User: The target is the CPXCG motif-containing cysteine-rich protein from Bdellovibrio.

Target sequence: MDYKVICPHCREKFAMTLYHEDGDDQEFIYDCEVCCHPIAIQAHWDQEHRRFSLNVGRGDGYDEMPI

Starting nanobody, numbered sequentially along the chain: QVQLVESGGGLVQPGGSLRLSCAASGSTISDNANGWYRQAPGKQRELVAHINIYGTIYYADSVKGRFTISRDNAKNTVYLQMNSLKPEDTAVYYCNEAPYDPGRGIYYLTGGYSSWGQGTQVTVSS

Expert: Every structure and binding effect described here is a computational prediction, not a measurement.

User: What does R104E do in the binder's CDR3?

Expert: Computed binding goes down sharply. Arg104 forms a salt bridge with target Asp22, and with glutamate no reliable complex emerges. Bringing two negative charges together is the likely cause.

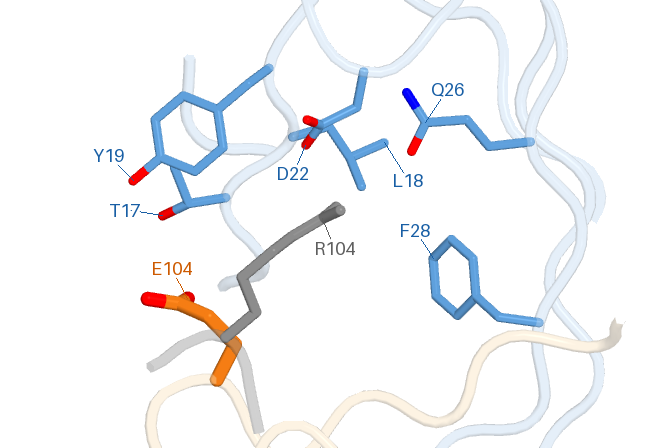
R104E near target Asp22 and Gln26, with the old side chain gray, the new one orange and target residues blue. Only one of the repeated predictions is pictured each time, with dashes for its possible hydrogen bonds; some don't hold up in repeat predictions, and the text doesn't count them.

User: What about G111R+Y113H, also in CDR3?

Expert: The pair gives a predicted gain and becomes the running best. Gly111 has no stable contact, whereas Arg111 rests against target Pro66. Tyr113 only grazes target Asp22, and His113 has no steady partner. Binder contacts elsewhere also shift, and neither replacement can be credited alone.

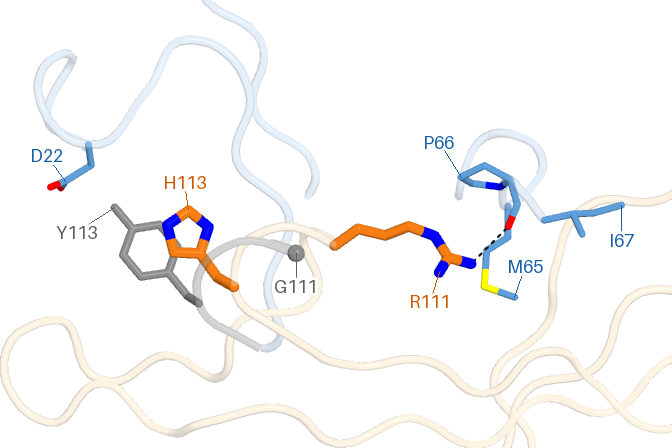
G111R+Y113H with target Asp22, Met65, Pro66 and Ile67.

User: How does Y58S fare in CDR2?

Expert: It comes out behind in the prediction. Tyr58 lies against target His9, His37 and Pro38, while serine reaches only Pro38. It is probably too small to cover this patch of rings.

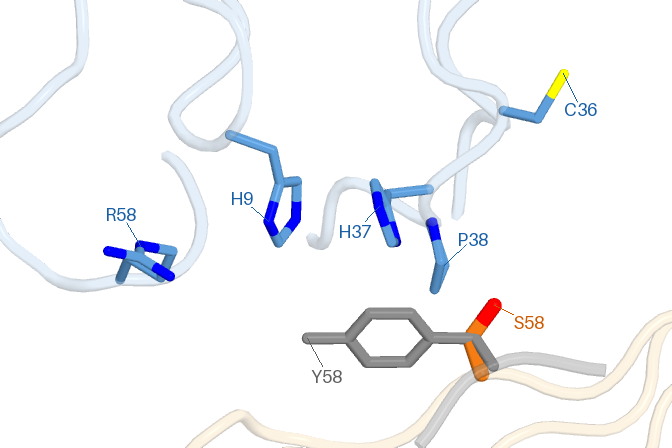
Y58S beside target His9, His37 and Pro38.

User: And H50L in the same CDR?

Expert: That is a predicted loss. His50 touches target Ile29 and Pro38, and leucine keeps only Pro38. Binder Tyr58 also loses target His37, so the cost may partly come from disturbing a neighbour.

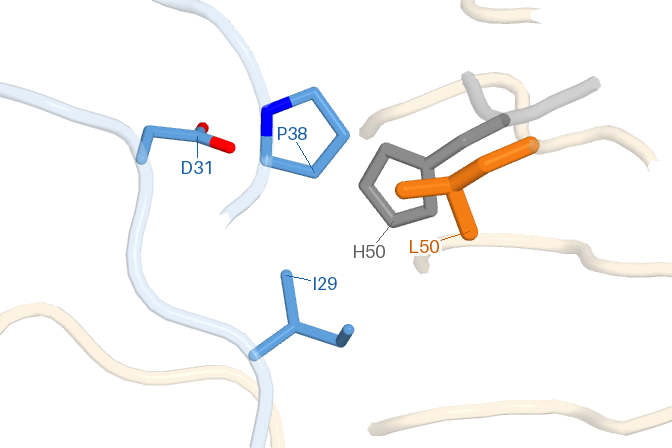
H50L with target Ile29, Asp31 and Pro38.

User: What happens with G105F+R111I in CDR3?

Expert: Computed binding goes down. Gly105 brushes target Tyr30, and the much larger phenylalanine merely brushes Ile29 as well. Ile111 loses the arginine's contact with target Pro66. Either replacement could be responsible.

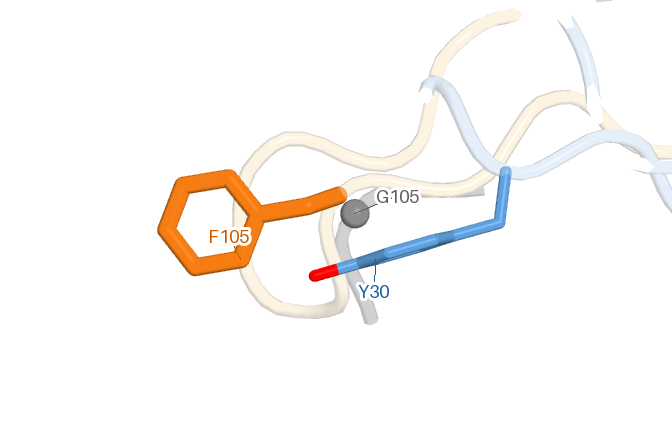
G105F beside target Tyr30.

User: How about Y107N+L109Y in that loop?

Expert: The predicted loss is large. Tyr107 and Leu109 form backbone hydrogen bonds with target Ile29 and Glu27 respectively, as paired strands do, and together cover target Glu27 through Ile29. The variant cannot be placed with confidence, perhaps because the new side chains no longer support that pairing.

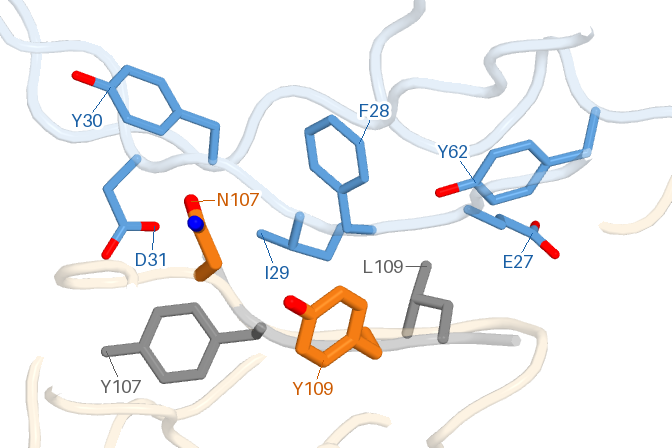
Y107N+L109Y laid onto the earlier design's pose, with target Glu27 through Asp31 and Tyr62.

User: What does R104Y do?

Expert: It falls behind the running best in the prediction. Arg104 has its salt bridge to target Asp22 and a hydrogen bond to target Gln26. Tyrosine instead hydrogen-bonds to Asp22 and leans on target Tyr19, which apparently does not make up for the positive charge.

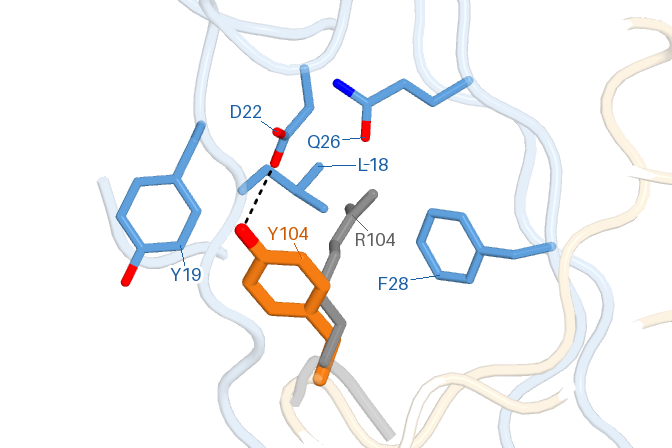
R104Y among target Tyr19, Asp22 and Gln26.

User: And I106P, further along CDR3?

Expert: Computed binding drops steeply. Ile106 sits against target Phe28, and the proline variant has no dependable bound structure. Proline shortens the hydrophobic reach and restricts the backbone, which may distort the pairing that begins at binder Tyr107.

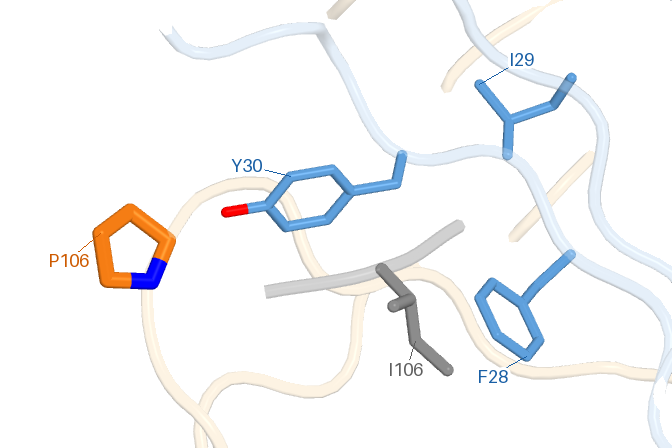
I106P laid onto the earlier design's pose, with target Phe28, Ile29 and Tyr30.

User: What comes of L109R?

Expert: It comes out far behind in the prediction. Arginine keeps target Ile29 and reaches Gly61 and Tyr62, but gives up leucine's contacts with target Glu27 and Phe28, including the backbone bond. Binder framework residues Glu46 and Leu47 also lose target Asp60 and Gly59. A compact hydrophobic side chain seems to fit this strand better.

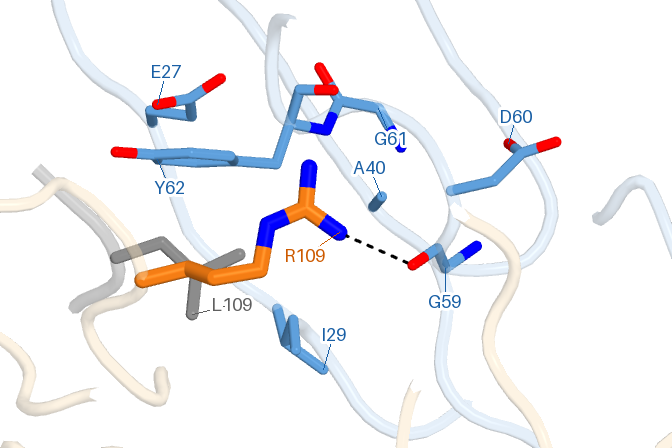
L109R with target Glu27, Ile29, Gly61 and Tyr62.

User: How does N52T do in CDR2?

Expert: It brings a large predicted loss. Asn52 hydrogen-bonds to target Asp31, which threonine hardly touches, and binder His50 loses target Pro38. Threonine is polar too, but probably lacks the amide's reach.

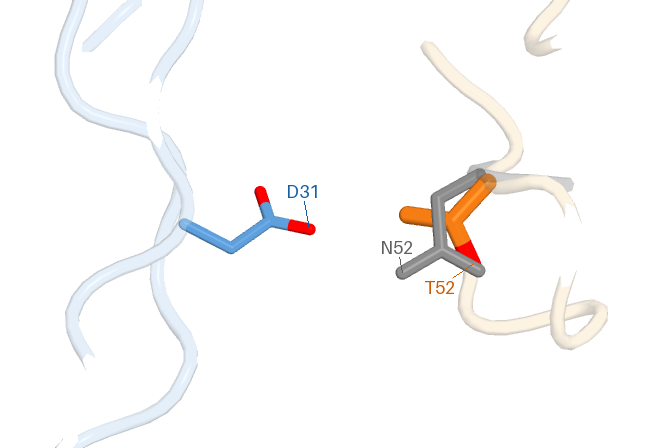
N52T beside target Asp31.

User: What about Y58E?

Expert: Computed binding goes down a long way. Glutamate keeps tyrosine's contacts with target His37 and Pro38, even hydrogen-bonding to His37, but loses His9. The missing ring may matter, as may adding negative charge against an acidic target.

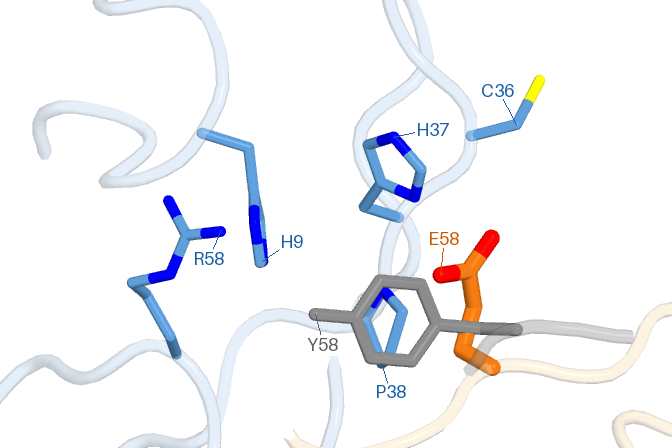
Y58E with target His9, His37 and Pro38.

User: And T110F in CDR3?

Expert: The result is a predicted loss. Thr110 hydrogen-bonds to the backbone of target Glu27 through both its backbone and its side chain. Phenylalanine keeps the backbone bond and lies against target Gln26 and Glu27, but lacks the hydroxyl, suggesting that a polar group is worth more here than bulk.

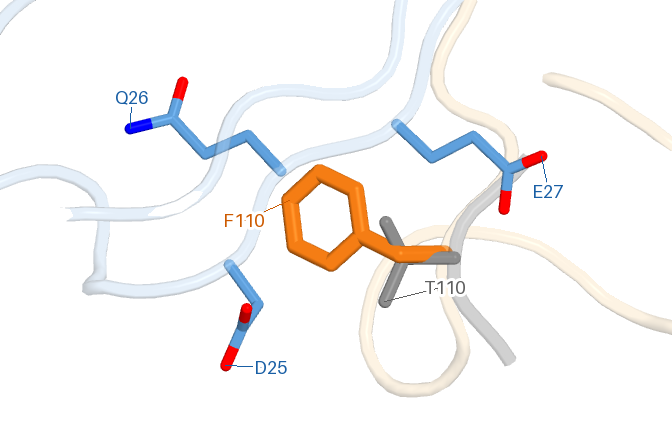
T110F beside target Asp25, Gln26 and Glu27.

User: What does Y108P do in the same loop?

Expert: It comes out ahead in the prediction and becomes the running best. Tyrosine and proline both only skim target Glu27 and Phe28. Binder Ile106 gains target Tyr30, while binder His50 loses target Ile29 and binder Thr110 loses its hydrogen bonds to Glu27. These contacts do not readily explain the gain, though proline may stiffen the loop in a useful shape.

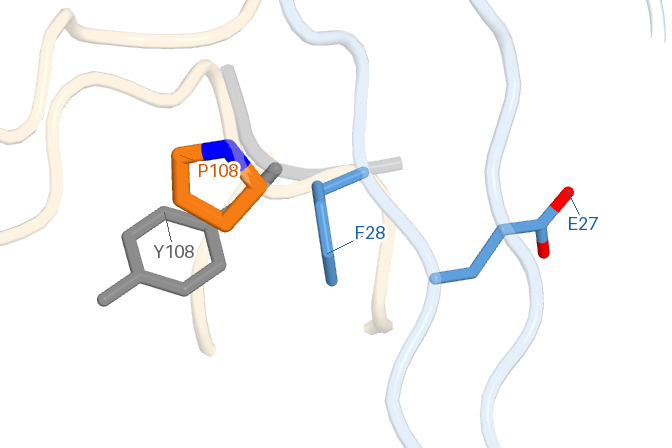
Y108P near target Glu27 and Phe28.

User: How about T56Y in CDR2?

Expert: Computed binding is about level, so the running best stays. Thr56 scarcely touches target Cys36, and tyrosine finds no lasting contact.

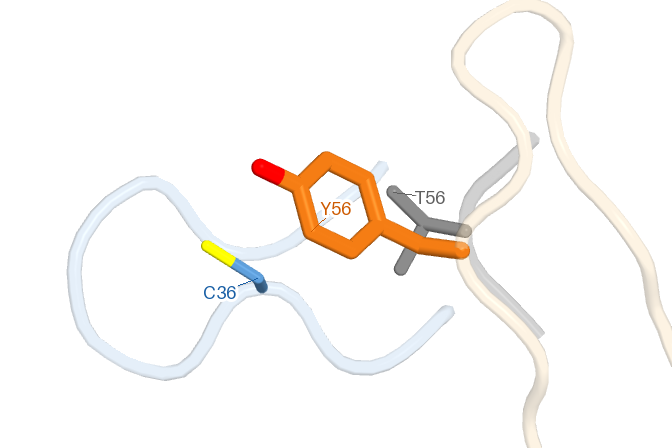
T56Y near target Cys36.

User: What happens with T110N?

Expert: Computed binding goes up, making this the running best. Thr110 at this stage only rests against target Gln26 and Glu27. Asparagine keeps Gln26 and hydrogen-bonds to the backbone of target Asp25 and Glu27, so its amide appears well matched to the strand's exposed polar groups.

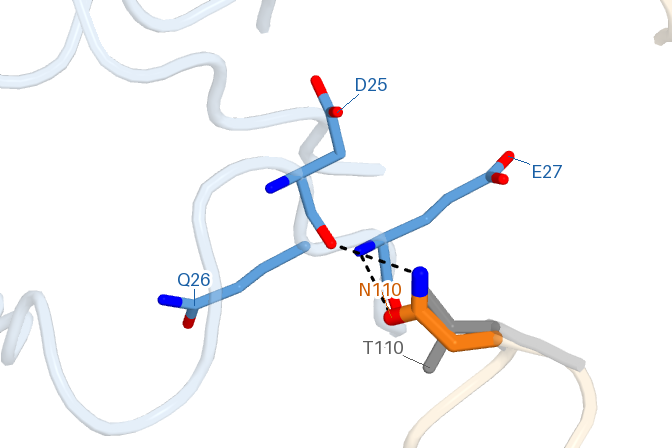
T110N with target Asp25, Gln26 and Glu27.

User: And T56Y on this new background?

Expert: The prediction is again essentially unchanged, and threonine stays. Its faint contact with target Cys36 gives way to no steady contact, as might be expected at the rim of an interface.

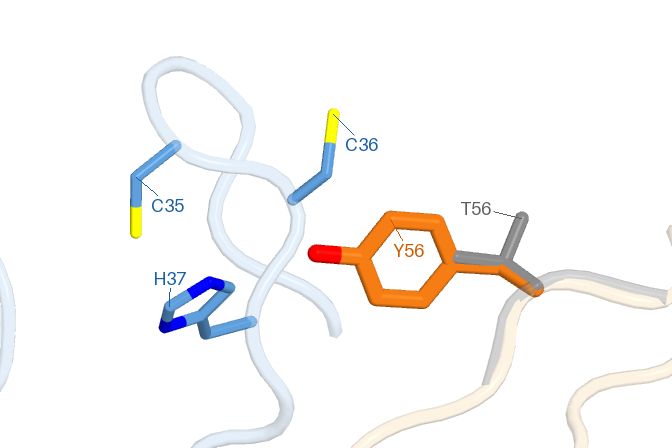
T56Y near target Cys35, Cys36 and His37.

User: What does Y58V+N110Q do?

Expert: The pair gives a large predicted loss. Val58 keeps target Pro38 but loses His9 and His37. Gln110, a carbon longer than asparagine, loses the hydrogen bonds to target Asp25 and Glu27. Binder Glu46 and Leu47 lose their contacts too, and gains elsewhere evidently do not compensate. The two replacements' effects cannot be separated.

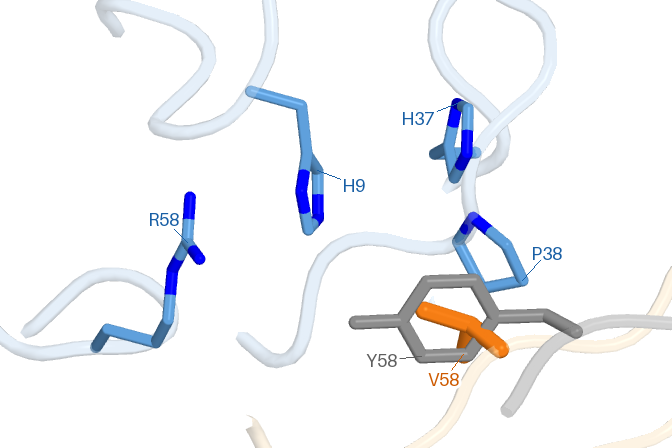
Y58V beside target His9, His37 and Pro38.

User: How does Y58L+I106M fare?

Expert: It lands far behind in the prediction. Leu58 keeps target Pro38 and trades His9 and His37 for Ile39, while Met106 retains isoleucine's contacts with target Phe28 and Tyr30. The binder shifts, and its Glu46 and Leu47 lose their contacts. Losing Tyr58 is a plausible cause, but methionine may contribute.

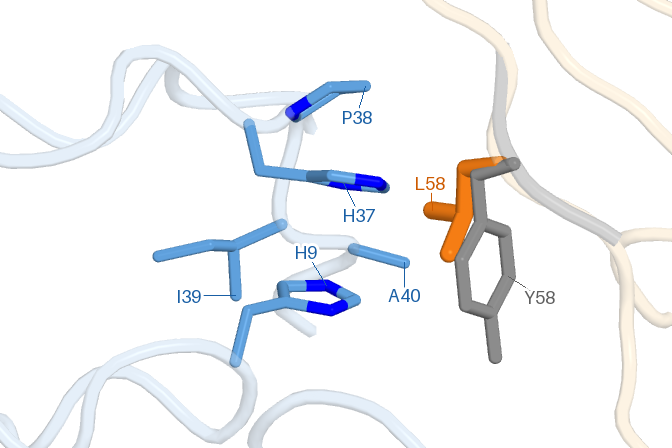
Y58L with the old binder laid onto the new pose, near target His9, His37, Pro38 and Ile39.

User: Which design is best overall, and what does this target want from a binder?

Expert: The best carries Y108P+T110N+G111R+Y113H. It comes out far ahead of the start in the prediction, with a confidently modelled interface.

Final sequence: QVQLVESGGGLVQPGGSLRLSCAASGSTISDNANGWYRQAPGKQRELVAHINIYGTIYYADSVKGRFTISRDNAKNTVYLQMNSLKPEDTAVYYCNEAPYDPGRGIYPLNRGHSSWGQGTQVTVSS

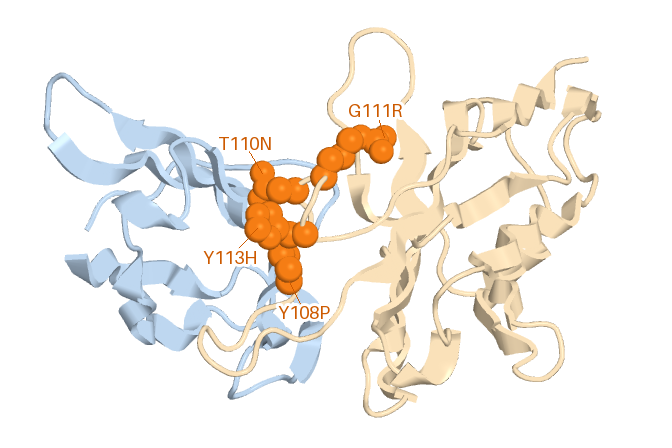
The whole final complex, with the target pale blue, the binder pale orange and side chains that differ from the start as orange spheres.

The predictions favor a CDR3 that pairs with the target strand from Asp25 to Tyr30. On the binder, that means hydrophobic Ile106 and Leu109, backbone bonds from Tyr107 and Leu109, and a short amide at 110, with a positive Arg104 facing target Asp22. Proline is favored at binder position 108. Its Arg111 and His113 are supported as a pair, though neither has a steady contact in the final complex.

In CDR2, they favor aromatic Tyr58 across target His9, His37 and Pro38, and Asn52 bonding to target Asp31. The framework also takes part: its Arg45 and Asp61 form salt bridges with target Glu27 and Arg58, and its Glu46 and Leu47 meet target Asp60 and Gly59, although no variant replaces these residues.

For the binder, the predictions argue against removing the charge at 104, proline at 106, arginine at 109, phenylalanine at 110, leucine at 50, threonine at 52, and small or acidic side chains at 58.